# Shaping a nanobody against a DUF2993 domain-containing protein

The site on this DUF2993 domain-containing protein from Actinomycetes poses a mixed chemical problem. Its strands and loops present aliphatic side chains, glycines and charged residues together, so a binder must cover nonpolar surface without leaving polar groups buried and unpaired. All structures and outcomes described here are computational predictions, not experimental measurements.

Target sequence: MTASTLTLEGVRYNGFALKEVDGEQVRTMHFTVDTLRIGDLVQRGGLTGDDSVRVAARPGSVSTITEGPIELYTRKLTGTLNVAGYPLVPMELSPESLLIPDLDLGFLELPKLTFTDAVVRNVELDGGKLFIPGANIAPE

Starting nanobody: QLQLVESGGGLVQAGGSMRLSCAASRNIPLALMGWHRQAPGKQRELVAKIFADATDYADSVKGRFTISRDNTKNTVYLQMNSLKVEDTAVYYCAAYDFSTQTSYWGQGTQVTVSS

Folding the sequences together gives this model.
């Protein structure tokens, strides 16, 4: 998933979790989030090999996933952390990073984190209700 | 893993209506959900798809079929009106998770339209 901005509201970090992908156990970072805000959401893919679609929000818009909890199981998050409204701190978070502990800190909630030019490699994203401004399903 | 279970199929007279349901085992907000069908001796074809509030339909069913979603039940519906004998097929629920690029298929439910 890529986003021009990615905002996580009500973020809790729950440590590592193992998820099965193609018969392999994959280590992930587990986050619980109340609301996800995604700038310039575009998705490509399809139900069959020849049935590819593009689903895109209106350019410059923010898509939301609300009505949490939203469960994120992430292999890697890259982006520039916003500080005081400015994109200032380049970040790369993964279970292999020495900066990310295998500790359940779910009792601590951060009210808001925003990343600019975010790339999130999720293994699983569950829960919530998606709203996409000007949503359009286009054939590919 | 995602499990998809179809229900609501059966026998219906031409011109009648039927609603199919597809229950998903978990809520995937970034999932493209849809219905495909396969008639005897034919290839599987797309019927309808939904992502968030956006929908799209095969030309053969436009105006007769409506896809919808109830997020509180993790369920996708296909309302089929003005049914024709040509609509006779096995109907499959499918999901594509954009976040993992993984497809999931149900086992299918038979719909038979009699004249």
């Amino acid at each position: 998933m890529t986003a021009s901005t990615l905002t996580l509201e009500g973020v809790r970090y729950n440590g590592f979790a193992l998820k099965e992908v193609d018969g392999e156990q994959v280590r992930t970072m587990h986050f619980t989030v109340d609301t996800l805000r995604i700038g310039d959401l575009v998705q490509r893919g399809g139900l069959t090999g020849d049935d590819s679609v593009r689903v895109a929000a209106r350019p410059g818009s923010v898509s939301t996933i609300t009505e949490g909890p939203i469960e994120l199981y992430t292999r890697k998050l890259t982006g520039t952390l916003n500080v005081a409204g400015y994109p200032l701190v380049p970040m790369e978070l993964s279970p292999e990073s020495l900066l990310i502990p295998d500790l359940d800190l779910g009792f601590l909630e951060l009210p808001k984190l925003t990343f600019t030019d975010a790339v999130v490699r999720n293994v699983e994203l569950d829960g919530g209700k998606l709203f996409i401004p000007g949503a359009n399903i286009a054939p590919e | 893993q995602l499990q998809l279970v179809e229900s609501g199929g059966g026998l219906v007279q031409a011109g009648g209506s039927m609603r199919l349901s597809c229950a998903a085992s978990r809520n995937i907000p970034l999932a493209l959900m849809g219905w495909h069908r396969q008639a005897p001796g034919k290839q599987r074809e797309l019927v309808a798809k939904i992502f968030a509030d956006a929908t799209d339909y095969a030309d053969s069913v436009k105006g007769r079929f409506t896809i919808s979603r109830d997020n509180t039940k993790n369920t996708v519906y296909l309302q089929m009106n003005s049914l024709k004998v040509e609509d006779t097929a096995v109907y499959y629920c499918a999901a594509y998770d954009f976040s993992t690029q993984t497809s999931y298929w149900g086992q299918g439910t038979q719909v038979t339209v009699s004249s």

Numbering is sequential along each chain and follows no antibody scheme. Each design is built on and compared with the reference, the best design so far.

## N27Y+A52V

Binder N27, in CDR1, hydrogen-bonds to the backbone of target G127 and G128, while A52, in CDR2, grazes target L130 and I132. With N27Y+A52V, the binder ends up with better predicted binding, and this design becomes the reference.

Y27 gives up those bonds, but V52 packs against target I132 and A135. Binder L30 and S99 gain hydrogen bonds, while R26 loses its salt bridge to target E124. Valine's extra nonpolar surface may help, although neither mutation is tested alone.

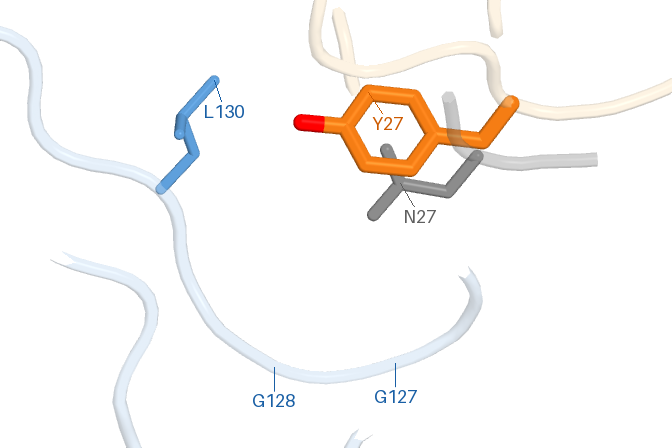
N27Y beside target G127, G128 and L130, with the old side chain gray, the new one orange and target residues blue. Each close-up shows one of several predicted models, with close polar atoms joined by dashes; some don't hold up in repeat predictions, and the text doesn't count them.

## L30W

Binder L30 rests against target L130, and its backbone hydrogen-bonds to target Q43. If L30W is made, the binder is expected to bind far worse.

Tryptophan reaches more target residues, including I38, L41 and I65, but the hydrogen bond disappears and CDR2 loses packing against target A135. The bulky ring probably unseats neighbouring contacts.

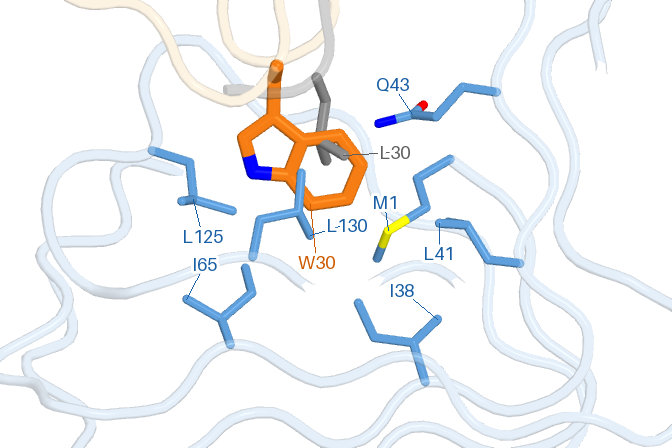
L30W among target I38, L41, Q43, I65 and L130.

## F51L

Binder F51, in CDR2, covers target V55, I132, A135 and I137. After F51L, the binder is predicted to bind much more loosely.

No reliable pose emerges. Leucine is also hydrophobic, so this patch seems to need the ring's breadth or flat shape.

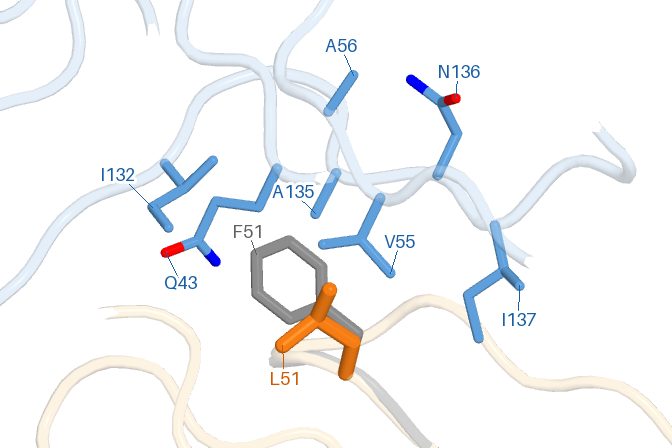
F51L laid onto the reference pose, near target V55, I132, A135 and I137.

## G34R+V52P+F98L

Binder G34 lies at the edge of target L47, V52 contacts target I132 and A135, and F98, in CDR3, spans target Q43 to G45, V53 and V55. These mutations take predicted binding far below the reference.

The binder cannot be placed with confidence. Arginine's bulk, proline's backbone constraint or the lost ring could each be responsible.

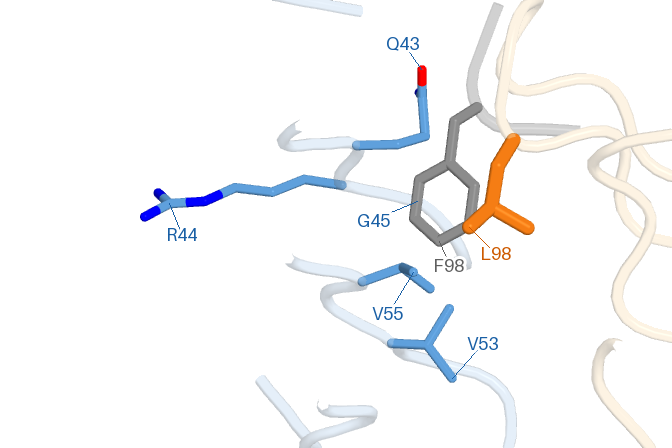
F98L beside target Q43, R44, G45, V53 and V55.

## L32F+Q101E

Binder L32 packs against target L47, whereas Q101 only brushes target R121. The computed verdict on L32F+Q101E is strongly detrimental.

The pose is too uncertain for contacts to explain the loss. Crowding by phenylalanine is plausible, but cannot be separated from the added charge.

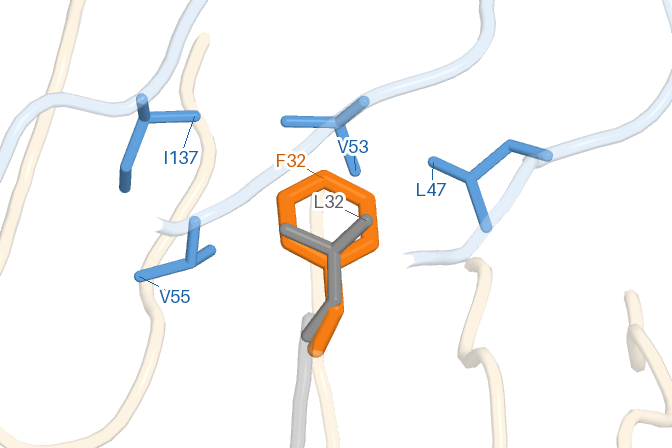
L32F near target L47, V53, V55 and I137.

## S99D

Binder S99, in CDR3, touches target N122 and hydrogen-bonds to its backbone. S99D makes predicted binding stronger and is carried forward.

Aspartate keeps that bond, adds one to the backbone of target M1 and packs against target R121. Its carboxylate probably suits the backbone NH donors here, perhaps helped by the nearby positive charge.

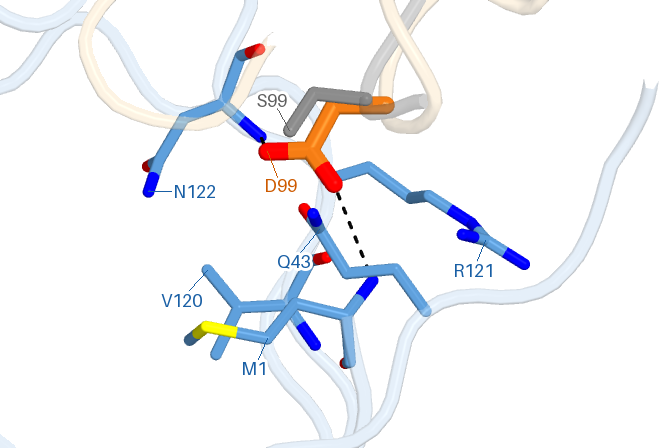
S99D beside target M1, R121 and N122.

## L30D

Binder L30 contacts target L130 and bonds through its backbone to target Q43. With L30D, the binder ends up binding far worse in the model.

Aspartate only skims both residues, and binder D99 loses its bond to target M1. Taken with L30W, this suggests that the position needs a nonpolar side chain of moderate size.

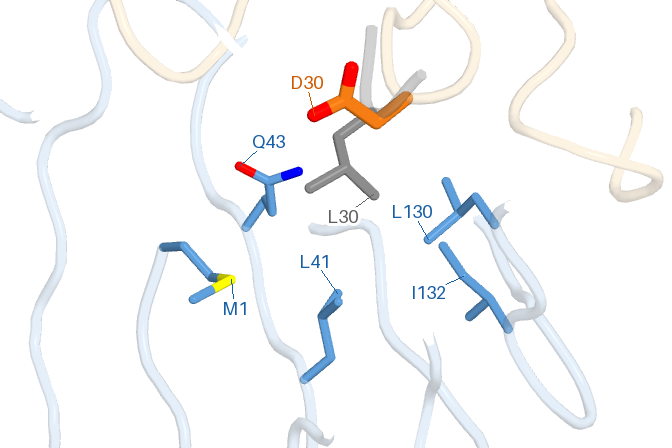
L30D near target L41, Q43 and L130.

## Y96R

Binder Y96, in CDR3, lies across target G45, G46 and L47. If Y96R is made, the binder is predicted to bind worse.

Arginine retains G46 and L47 but loses G45. A flexible, charged side chain is probably a poorer cover for this uncharged stretch.

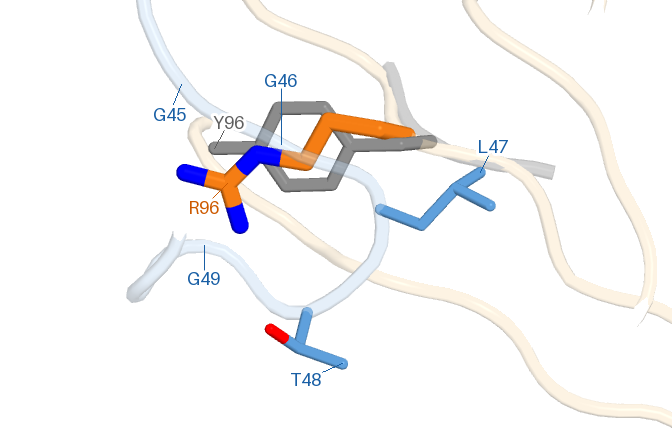
Y96R along target G45 to G49.

## L32I+Y96R+T102A

Binder L32 touches target L47, Y96 covers target G45 to L47, and T102 is in marginal contact with target V21 and D22. After these mutations, much looser binding is expected.

I32 still meets L47 and R96 hydrogen-bonds to the backbone of target G46, but A102 has no steady partner. Binder D99 also loses its backbone partners, which may explain why the loss exceeds that from Y96R alone.

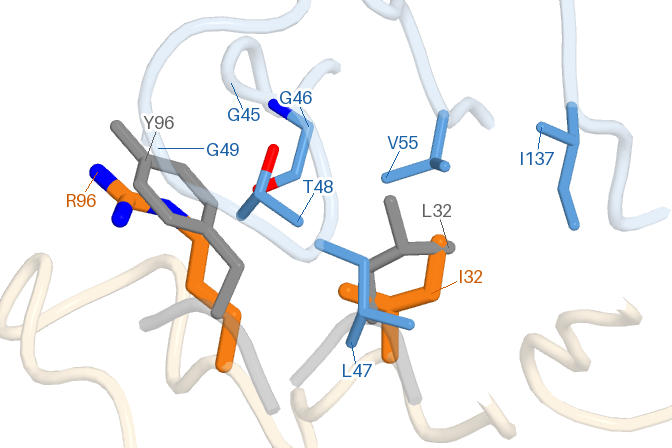
Y96R and L32I near target G46, L47, G49 and V55.

## V52L+Y96F

In the reference, binder V52 meets target I132 and Y96 rests on target G45 to L47. With V52L+Y96F on the binder, predicted binding is sharply down.

Both mutations are conservative, yet no dependable pose results. Leucine may fit poorly at position 52, although an effect of phenylalanine cannot be excluded.

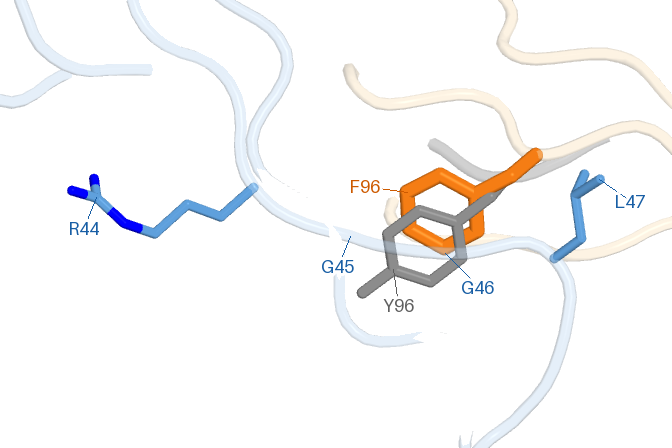
Y96F beside target R44 to L47.

## V52L+Y96L+D99S

Binder V52 and Y96 contact target I132 and G45 to L47 respectively, while D99 bonds to the backbone of target M1 and N122. The model judges this combination highly detrimental.

The binding geometry is unresolved. Reversing the favourable S99D probably contributes, and V52L is again a suspect without being isolated.

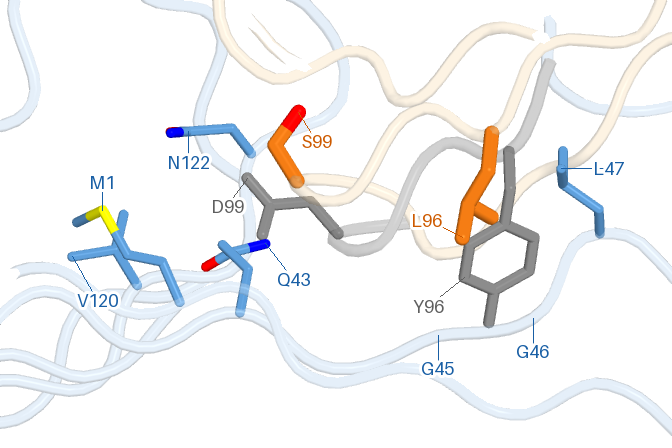
D99S and Y96L near target M1, G45, L47 and N122.

## F98V+D99H

Binder F98 spreads over target Q43 to G45, V53 and V55, next to the bonds that D99 makes with target M1 and N122. F98V+D99H makes modelled binding much weaker.

The binder adopts a different pose. V98 touches V55 and bonds through its backbone to Q43, while H99 meets target G127 and L130. The lost ring and carboxylate may together have held CDR3 in place.

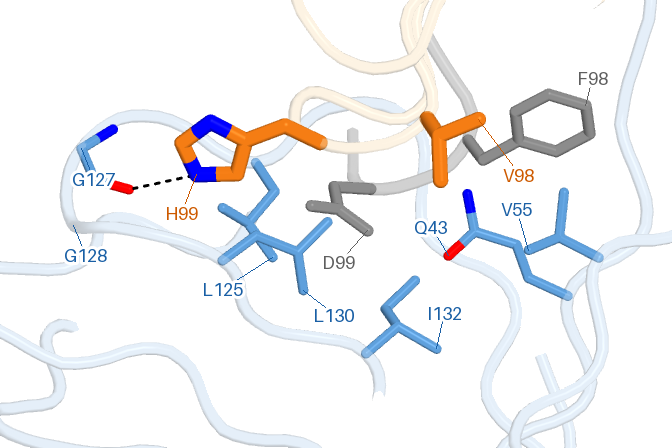
F98V+D99H near target Q43, V55, G127 and L130, with the reference binder laid onto the new pose.

## D99H

Here only binder D99 changes, the partner of target M1, R121 and N122. With D99H, the binder ends up with worse predicted binding.

The pose shifts: histidine packs against target L125 and L130 and bonds to the G127 backbone, while binder L30 loses its contacts. The new interactions apparently do not replace the old ones. The larger loss in the preceding design suggests that F98V adds its own cost.

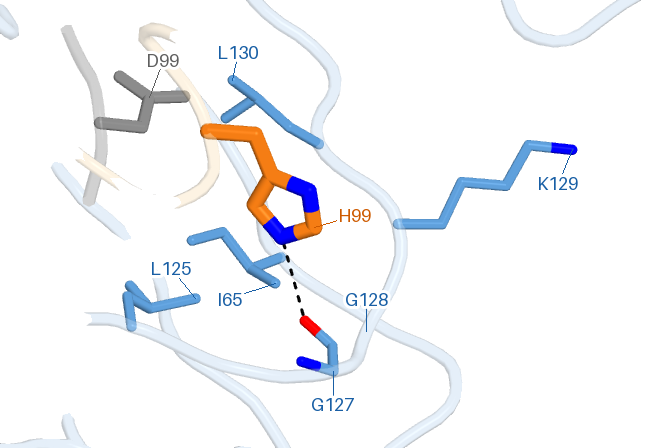
D99H near target L125, G127 and L130, with the reference binder laid onto the new pose.

## D99S+T100S

Binder D99 engages target M1, R121 and N122, and T100 sits against target V21 and V123. If D99S+T100S is made, far worse binding is expected.

S99 touches N122 without the hydrogen bonds, and S100 scarcely reaches the valines. Losing both the carboxylate and threonine's methyl group probably weakens polar and nonpolar contacts together.

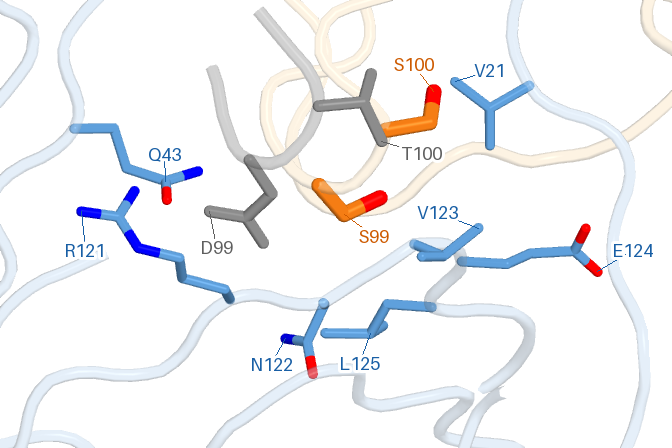
D99S+T100S beside target V21, R121, N122 and V123.

## Y96L

Binder Y96 covers target G45, G46 and L47. After Y96L, the binder is predicted to bind about as before, and the reference keeps tyrosine.

Leucine retains only G45, but new hydrogen bonds from binder Q1 to target E20 and binder Q101 to target R44 may compensate. A ring thus seems dispensable here, which points to the other mutations in V52L+Y96L+D99S.

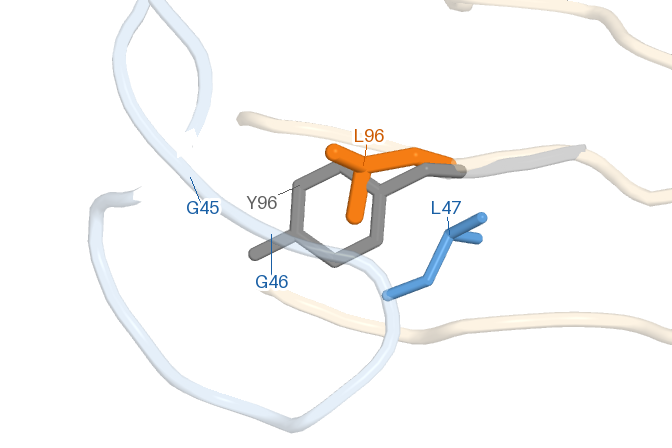
Y96L beside target G45, G46 and L47.

## Y27N+G34E+T55A

Binder Y27 lightly contacts target L125 and L130, G34 has no steady partner, and T55 grazes target I137. These mutations raise predicted binding above the reference, and all are carried forward.

E34 packs against target L47, and binder Q1 gains a backbone hydrogen bond with target E20. N27 does not recover its original bonds, and A55 makes no lasting contact. Glutamate's methylene groups may fill space beside L47, but no mutation can be credited individually.

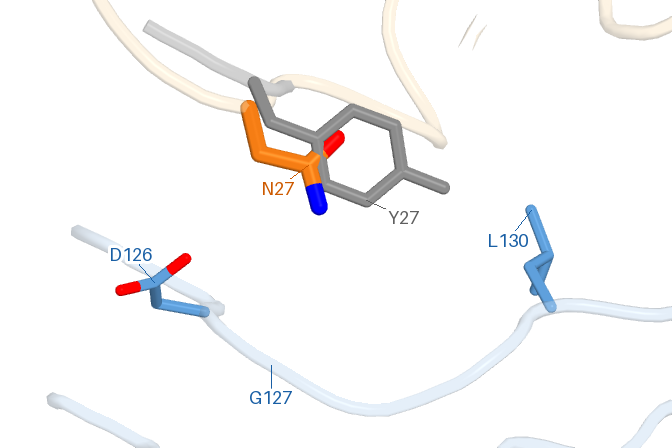
Y27N near target D126, G127 and L130.

## D99S

In the new reference, binder D99 still bonds to the backbone of target M1 and N122 and touches R121. The computed verdict on D99S is strongly detrimental.

No trustworthy pose remains. This isolated reversal supports the inference that the carboxylate anchors CDR3.

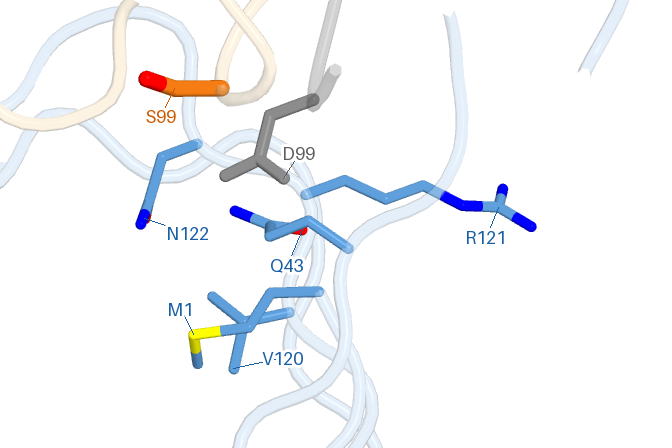
D99S beside target M1, R121 and N122.

## The resulting design: G34E+A52V+T55A+S99D

The best design is the one produced by Y27N+G34E+T55A, which returns position 27 to its starting asparagine. It is predicted to bind far better than the starting nanobody, with a confidently modelled interface.

Final sequence: QLQLVESGGGLVQAGGSMRLSCAASRNIPLALMEWHRQAPGKQRELVAKIFVDAADYADSVKGRFTISRDNTKNTVYLQMNSLKVEDTAVYYCAAYDFDTQTSYWGQGTQVTVSS

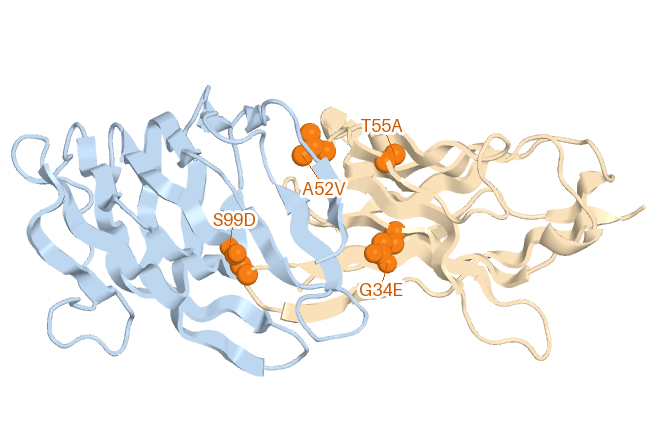
The whole final complex, with the target pale blue, the binder pale orange and side chains that differ from the start as orange spheres.

## What this target wants from a binder

The predictions favour closely fitted nonpolar packing around a polar anchor. The best-supported feature is aspartate at binder position 99, bonded to the backbone of target M1 and N122. Single mutations also support binder L30 against target L130, and binder F51 over target V55, I132, A135 and I137.

Combined mutations give less direct support to binder F98 over target Q43 to G45, V52 against target I132, T100 against target V21 and V123, and E34 beside target L47. Binder position 96 accepts tyrosine or leucine, both uncharged and both touching target G45.

The predictions disfavour tryptophan or aspartate at binder position 30, leucine at 51, arginine at 96, and serine or histidine at 99. They also caution against gaining new contacts at the expense of established ones.